# Fitting an antibody to a phage tail protein

The target is a phage tail protein, or possibly one domain of it. The binder is an antibody Fv, numbered sequentially along each chain.

Target: MSWTQDDVKRLKVAIASGQLSVRHGDRQVTYQSVEAMLTALDRMESELAAAAPARKPATRRYRFTTLRGF

Starting antibody: VH: EVQLVESGGGLIQPGGSLRLSCVVSGFTVSDEAISWIRQAPGKGLEWVSVIYFQGTARYADSVKGRFTISRDSSQNTLYLQMNSLRAEDTAVYYCARLTVDTAAWGQGTLVTVSS VL: DIQMTQSPSPLSASVGDRVTITCQASQDIDDFLNWYQQKPGKAPKLLIHDATSLQAGVPSRFSGSGSGTDFTFTISSLQPEDIATYYCQQSWSLTTTFGGGTKVEIK

The predicted pose of the binder on its target:
Amino acid sequence: MSWTQDDVKRLKVAIASGQLSVRHGDRQVTYQSVEAMLTALDRMESELAAAAPARKPATRRYRFTTLRGF
Amino acid sequence: EVQLVESGGGLIQPGGSLRLSCVVSGFTVSDEAISWIRQAPGKGLEWVSVIYFQGTARYADSVKGRFTISRDSSQNTLYLQMNSLRAEDTAVYYCARLTVDTAAWGQGTLVTVSS
Amino acid sequence: DIQMTQSPSPLSASVGDRVTITCQASQDIDDFLNWYQQKPGKAPKLLIHDATSLQAGVPSRFSGSGSGTDFTFTISSLQPEDIATYYCQQSWSLTTTFGGGTKVEIK
């Protein structure tokens, strides 16, 4: 499974706002706890840092709109 | 409107203890991540600690083992318990709600650690 | 920890000048970078989030650019009320870090 920068941002916003459910692409993921979310975040960030130097700018714009959840 | 108001700063001797308070309004203290950020006189901003919505806390290496972040939902208040204070802990302490794209800061409270 | 290096510091300019501040991250942080303004005796104020997005109510003379490791903050025409210290902040790690700050002064 490959994570995107949008997945990382969505997870960070959910952690900050106290939400256990996060949309990753077409999937809705419900984490067991904030500890599980923090562990997943560390893994996502490590995988992104190791995989490729660049991510697509379009993902950023989509993330901003989705992060508001409205 | 979101407000954060810090209090409890003052002059303390090295090795002493102090508890800072941050009263929040416009959101529930237990529902969101809230941080302590400090600024030594004439210096830059340094993250100190964060507490997340289920109570998990993280600390900067410089304060681990000496500082404890906590909250009281009934009073909608965030705390920073500071033990074994050192001169280098002298700073204005801010509480802040920081997300990836929003920020709300209190006005800060000054802690001076001096003999 | 992700180290954030700001330059220049300090910076002196005249009213009307274009002011440019740069920030370099020790690792790729994509666009997870914010810019703050701090006036003396006040708490920091968020101006720009996600490298380029202006906060509501922030004058359009402020702008940000960059991604990855190199970021730029620009004041297109410096005004007297822009005297402040400016900080970049990485939001990639939940243990956020700030640049050392750039004090902007009027000549």

The site is mostly helical, with a loop around target Gly18. Hydrophobic Ile15, Val34 and Leu38 lie alongside charged Lys9, Lys12 and Glu45.

All structures and binding outcomes here come from computation, not measurement. Each variant is built from and compared with the template, the best design so far. Substituted residues are the antibody's; their contact partners are the target's.

## Heavy-chain Glu32→Tyr; light-chain Asp28→Ala, Asp31→Met

Glu32 grazes Ala16 and Ser17; neither aspartate has a steady contact. Is this variant a predicted improvement or a regression?

Result: An improvement, and the new template. The pose shifts: Tyr32 packs on Ser17, heavy-chain Gln54 reaches Ser33, Ala28 brushes Ala54, and Met31 stays free. Better packing or shedding three negative charges may help.

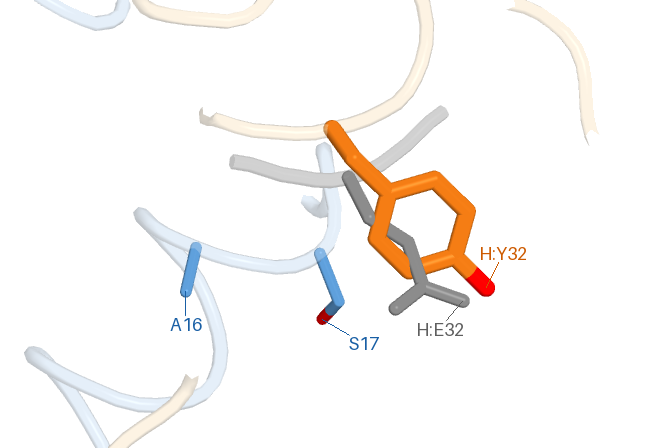
Heavy-chain Glu32→Tyr beside Ala16 and Ser17, with the old side chain gray, the new one orange and target residues blue. Throughout, dashed lines are the polar contacts of just the one model drawn; only those that persist from model to model count as bonds in the text.

## Heavy-chain Tyr32→Lys; light-chain Phe32→Tyr

Tyr32 rests on Ser17, and Phe32 on Val8, Lys9 and Lys12. Would I regret ordering this, going by predicted binding?

Result: Probably; it gets worse. In a shifted pose, the lysine hydrogen-bonds to Ser17's backbone and the new tyrosine to Gln5. These bonds apparently fail to repay Phe32's lost packing.

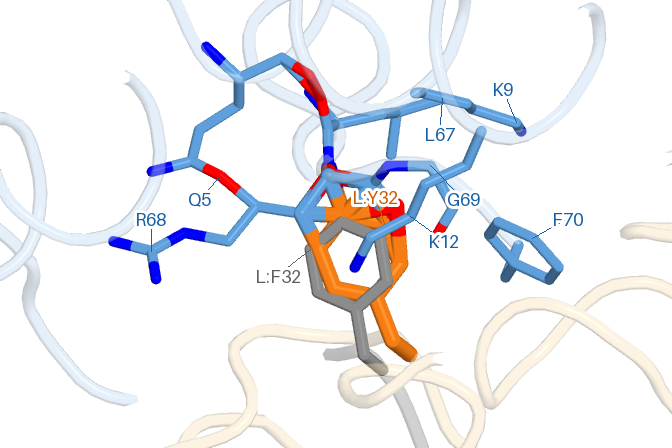
Light-chain Phe32→Tyr near Gln5, Lys9 and Lys12.

## Heavy-chain Tyr52→Met; light-chain Ser91→Lys

Tyr52 covers Ile15, Val34 and Leu38; Ser91's backbone hydrogen-bonds to Lys12. What happens to predicted binding?

Result: It gets much weaker, with no reliable pose. Losing the ring could hurt, as could placing a positive charge near Lys12.

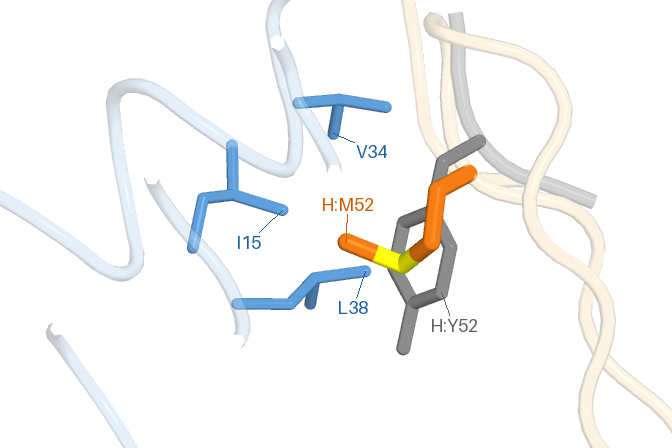
Heavy-chain Tyr52→Met, overlaid on the template's pose, with Ile15, Val34 and Leu38.

## Heavy-chain Phe53→Tyr; light-chain Ser93→Gly

Phe53 nestles against Ile15, Gly18, Leu20, Val34 and Met37; Ser93 skims Lys12. Is this variant predicted to bind more tightly?

Result: No, far less tightly, and its placement is uncertain. A hydroxyl may suit this greasy patch poorly, or glycine may loosen CDR-L3.

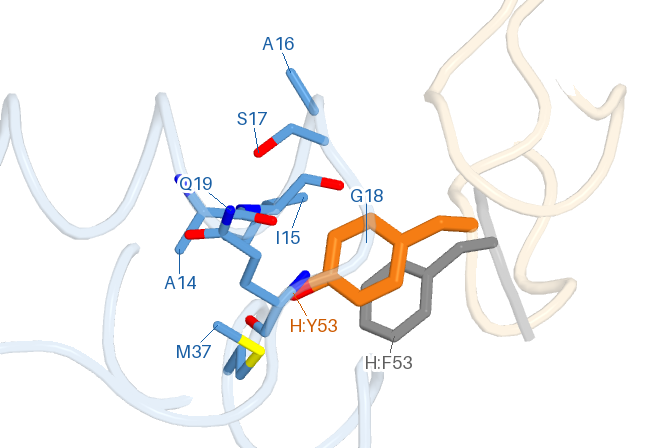
Heavy-chain Phe53→Tyr, overlaid on the template's pose, near Ile15, Gly18 and Met37.

## Heavy-chain Thr99→Tyr, Val100→Ile; light-chain Asp30→Val

Thr99 touches Ala16; Val100 touches Lys9, Lys12 and Val13; Asp30 touches Gln5. Are these substitutions predicted to harm or help?

Result: They help, apparently, and join the template. Tyr99 adds Ser17 and Val30 adds Leu48, while Ile100 keeps only the lysines. Broader nonpolar packing is a plausible reason.

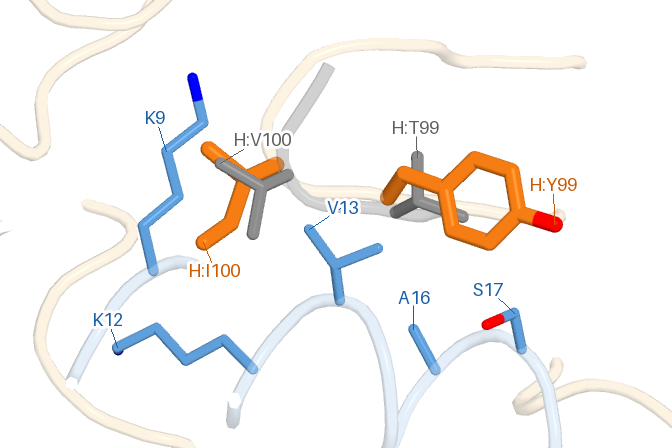
Heavy-chain Thr99→Tyr and Val100→Ile near Lys9, Lys12, Ala16 and Ser17.

## Heavy-chain Asp31→Asn; light-chain Ser93→Leu, Leu94→Tyr

Asp31 shares a backbone hydrogen bond with Gly18, Ser93 grazes Lys12, and Leu94 meets Leu38 and Leu41. Does predicted binding improve or regress?

Result: It regresses sharply, and no convincing pose emerges. Two bulkier neighbors may crowd CDR-L3 against the helix.

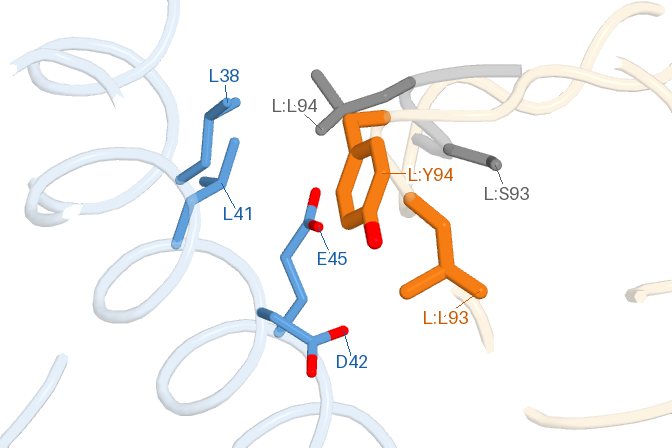
Light-chain Ser93→Leu and Leu94→Tyr near Leu38, Leu41 and Glu45.

## Heavy-chain Thr56→Leu, Tyr99→Arg; light-chain Asp50→Val

Thr56 hydrogen-bonds to Glu35, Tyr99 lies on Ala16 and Ser17, and Asp50 salt-bridges Lys9. Would I regret this order?

Result: Probably; predicted binding is far worse. The antibody docks differently, with Arg99 bridging to Glu35 and Asp42, Leu56 on Ala49 and Ala50, and Val50 on Ala16. Removing two polar anchors may undo the original fit.

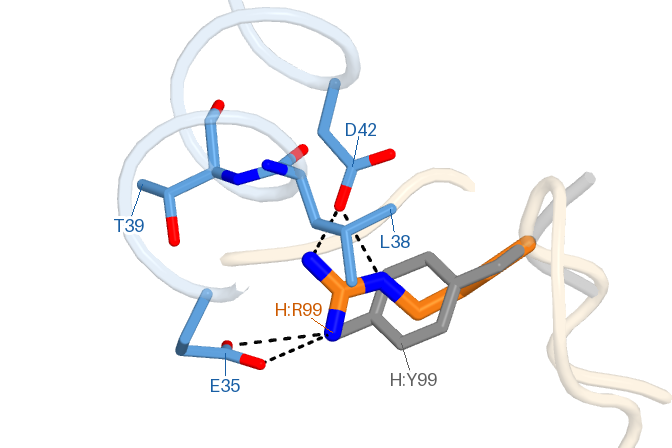
Heavy-chain Tyr99→Arg near Glu35, Leu38 and Asp42, with the old binder overlaid on the new pose.

## Light-chain Trp92→Met, Thr96→Ser

Trp92 packs on Glu45 and Leu48, its backbone bonding to Lys12; Thr96 has no steady partner. What happens to modelled binding?

Result: It improves, so both are kept. Met92 retains only Glu45, Ser96 stays free, and light-chain Met31 gains Gln5. Heavy-chain Tyr99 loses Ser17, and Ile100 loses Lys12. The contacts do not explain the gain.

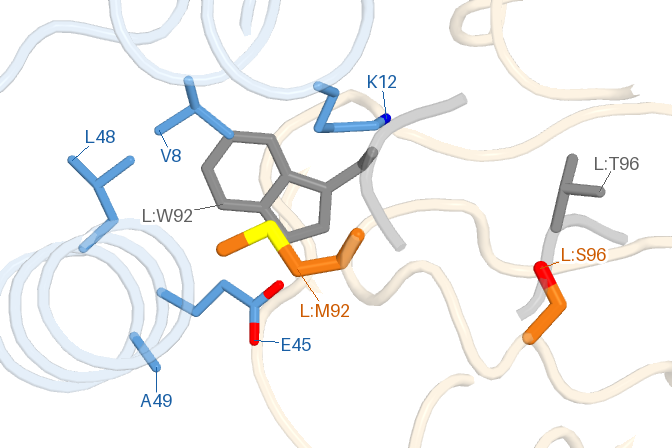
Light-chain Trp92→Met and Thr96→Ser, with Lys12, Glu45 and Leu48.

## Heavy-chain Phe53→Ile, Thr56→Gly; light-chain Val30→Thr

Phe53 occupies the Ile15 patch, Thr56 bonds to Glu35, and Val30 touches Gln5 and Leu48. Is tighter binding predicted?

Result: No, much looser, without a trustworthy pose. Each substitution gives up nonpolar surface or a hydrogen-bonding group, so any could contribute.

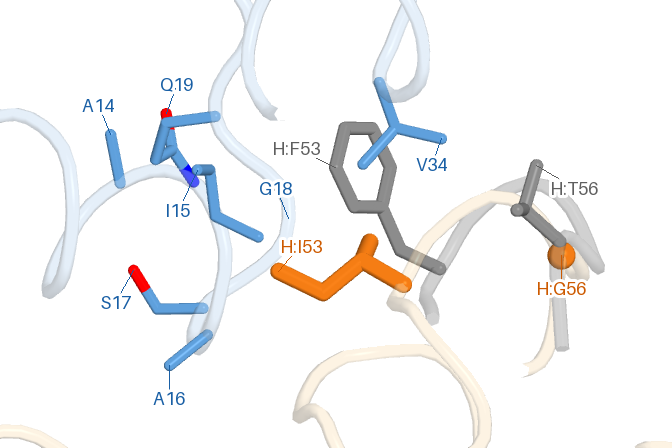
Heavy-chain Phe53→Ile and Thr56→Gly, overlaid on the template's pose, near Ile15, Gly18 and Val34.

## Heavy-chain Phe53→Leu; light-chain Phe32→Gly, Leu94→Ile

Phe53 sits between Ile15 and Val34, Phe32 against Val8 and Lys12, and Leu94 against Lys12, Ile15 and Leu41. Is the predicted effect harmful or helpful?

Result: Very harmful, apparently. The pose shifts, leaving Leu53 on Ser17 and Gly18, Ile94 on Leu38, and Gly32 without a partner. New hydrogen bonds elsewhere seemingly cannot replace the lost packing and heavy-chain Asp31's bond to Gly18.

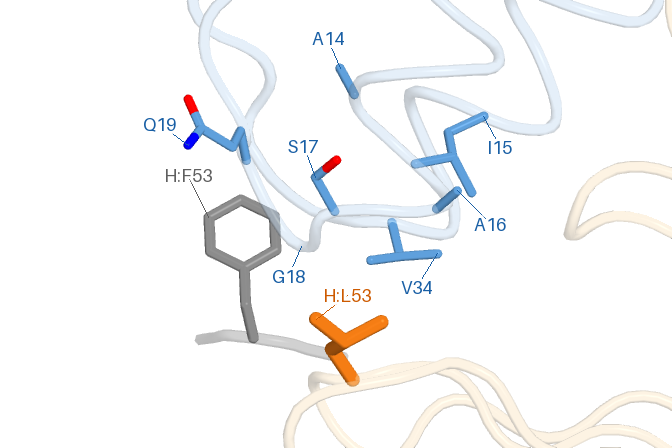
Heavy-chain Phe53→Leu near Ile15, Ser17, Gly18 and Val34.

## Heavy-chain Tyr32→Arg, Tyr52→Phe, Phe53→Met

Tyr32 touches Ser17, while Tyr52 and Phe53 share Ile15 and Val34. Is this a computed improvement or a regression?

Result: A large regression. Arg32 and Phe52 preserve their packing in a shifted pose, but Met53 keeps only Gly18 and Val34, and heavy-chain Asp31 loses its backbone bond. Incomplete filling of Phe53's patch is the likeliest cause.

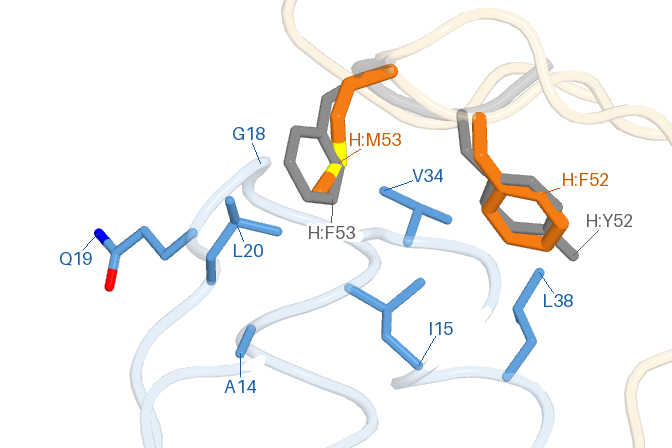
Heavy-chain Tyr52→Phe and Phe53→Met near Ile15, Gly18, Val34 and Leu38.

## Heavy-chain Tyr52→Thr; light-chain Phe32→Tyr, Asp50→Asn

Tyr52 spans Ile15, Val34 and Leu38, Phe32 meets Val8 and Lys12, and Asp50 pairs with Lys9. Would I regret choosing these?

Result: Probably; expected binding drops steeply, and the pose is unresolved. Threonine likely covers too little, and neutral asparagine cannot form a salt bridge.

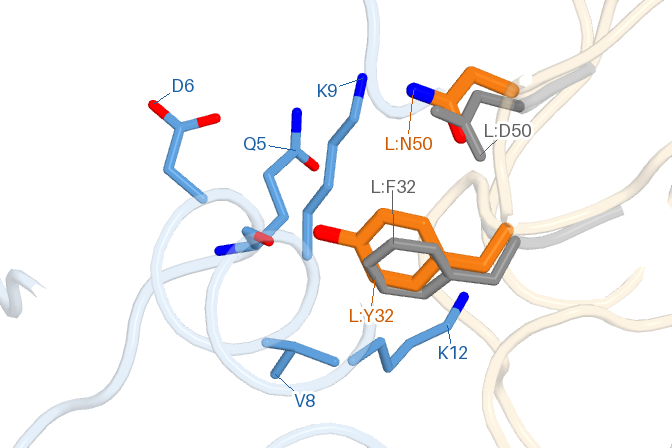
Light-chain Phe32→Tyr and Asp50→Asn, overlaid on the template's pose, near Val8, Lys9 and Lys12.

## Heavy-chain Asp101→Glu; light-chain Ser93→Gly

Asp101 salt-bridges Lys9, and Ser93's backbone hydrogen-bonds to Glu45. What becomes of predicted binding?

Result: It weakens greatly. Gly93 keeps its bond, but the pose shifts and neither Glu101 nor light-chain Asp50 holds Lys9. Side-chain length may matter as well as charge, though the glycine could share the blame.

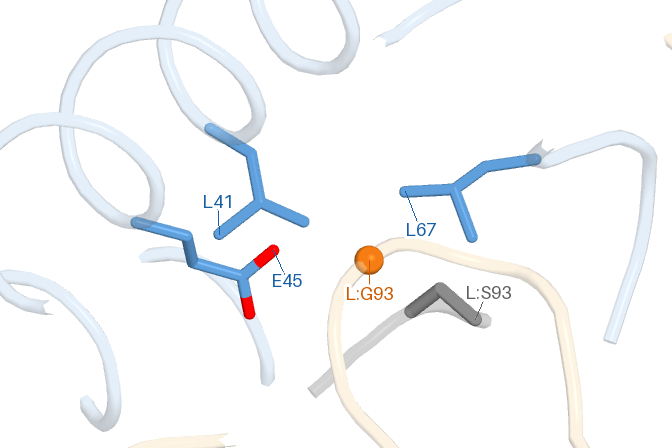
Light-chain Ser93→Gly near Leu41 and Glu45, with the old binder overlaid on the new pose.

## Heavy-chain Tyr32→His, Phe53→Leu, Asp101→Phe

Tyr32 contacts Ser17, Phe53 the Ile15 patch, and Asp101 Lys9. Does the modelled variant bind more tightly?

Result: No, far less tightly, with no dependable pose. Giving up Phe53's ring and a salt bridge together probably weakens two separate anchors.

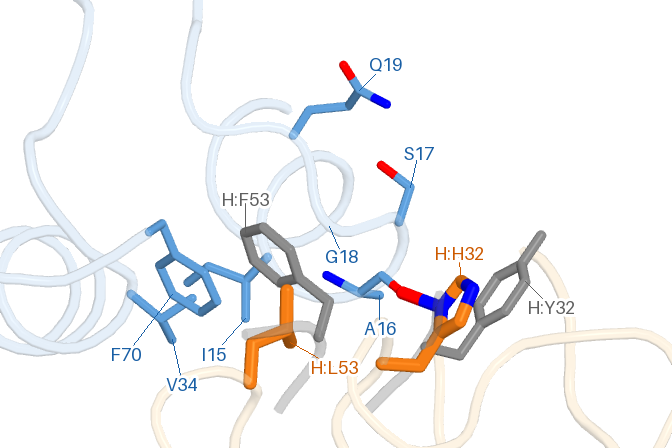
Heavy-chain Tyr32→His and Phe53→Leu near Ile15, Ser17 and Val34.

## Heavy-chain Asp31→Glu, Tyr52→Lys, Phe53→Leu

Asp31's backbone holds Gly18, and both rings press on Ile15 and Val34. Does the prediction call this harmful or helpful?

Result: Strongly harmful, apparently, and the docking is uncertain. Both rings disappear, and lysine's charge presumably suits the hydrophobic surface poorly.

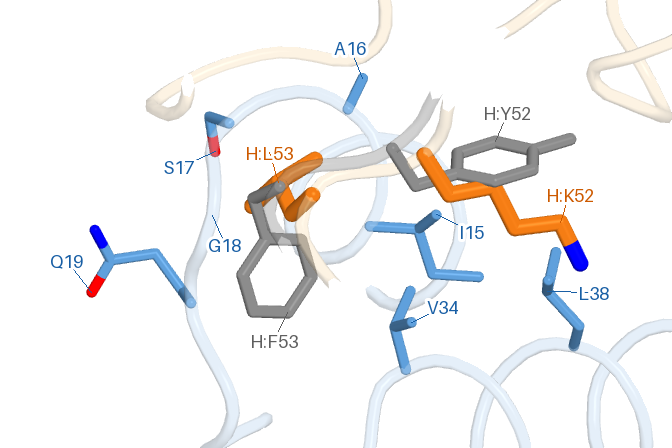
Heavy-chain Tyr52→Lys and Phe53→Leu, overlaid on the template's pose, near Ile15, Val34 and Leu38.

## Heavy-chain Ala57→Thr; light-chain Phe32→Glu, Leu94→Met

Ala57 has no steady contact, Phe32 touches Val8 and Lys12, and Leu94 touches Lys12, Ile15 and Leu41. Does predicted binding improve or regress?

Result: It improves, and all three are kept. Glu32 salt-bridges Lys12, though it sits near like-charged Glu45. Met94 adds Ala16 and Leu38, light-chain Val30 gains Glu45, and Thr57 stays free. Charge pairing and methionine's flexible reach may both contribute.

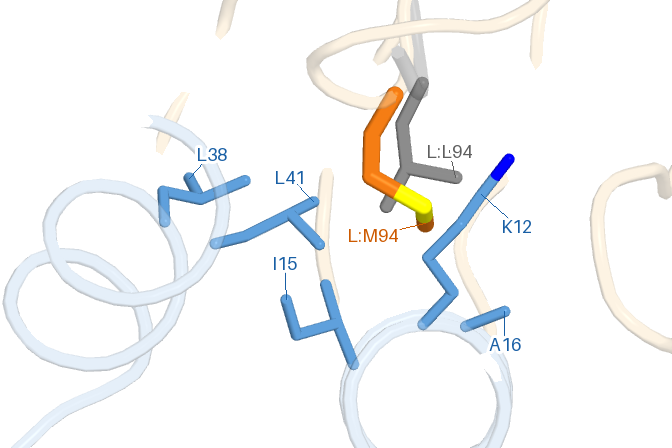
Light-chain Leu94→Met among Lys12, Ile15, Ala16, Leu38 and Leu41.

## The resulting design

This last variant is the overall best, predicted to bind far better than the starting antibody, with a confidently modelled interface.

Final antibody: VH: EVQLVESGGGLIQPGGSLRLSCVVSGFTVSDYAISWIRQAPGKGLEWVSVIYFQGTTRYADSVKGRFTISRDSSQNTLYLQMNSLRAEDTAVYYCARLYIDTAAWGQGTLVTVSS VL: DIQMTQSPSPLSASVGDRVTITCQASQAIVMELNWYQQKPGKAPKLLIHDATSLQAGVPSRFSGSGSGTDFTFTISSLQPEDIATYYCQQSMSMTSTFGGGTKVEIK

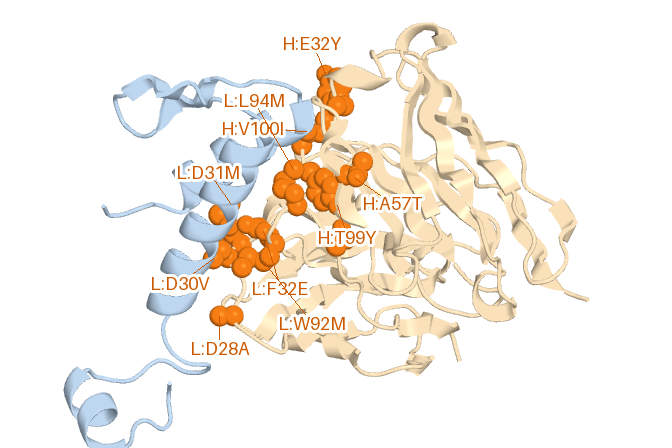
The final complex, target pale blue and binder pale orange, with side chains that differ from the start as orange spheres.

## What does this target want?

The predictions favor heavy-chain Tyr52 and Phe53 on the hydrophobic patch around target Ile15 and Val34. Next to them, heavy-chain Asp31 and Ala33 make backbone bonds to Gly18 and Ala16, Tyr32 covers Ser17, and Thr56 hydrogen-bonds to Glu35.

They also favor acidic partners for the target's lysines: heavy-chain Asp101 and light-chain Asp50 for Lys9, and light-chain Glu32 for Lys12. Nonpolar light-chain Val30, Met92 and Met94 suit the helical surface from Leu38 to Leu48.

They argue against replacing either CDR-H2 ring, disturbing the Lys9 salt bridges, or exchanging light-chain Ser93 for glycine or leucine. Every variant carries several substitutions, so these preferences are inferred from combinations.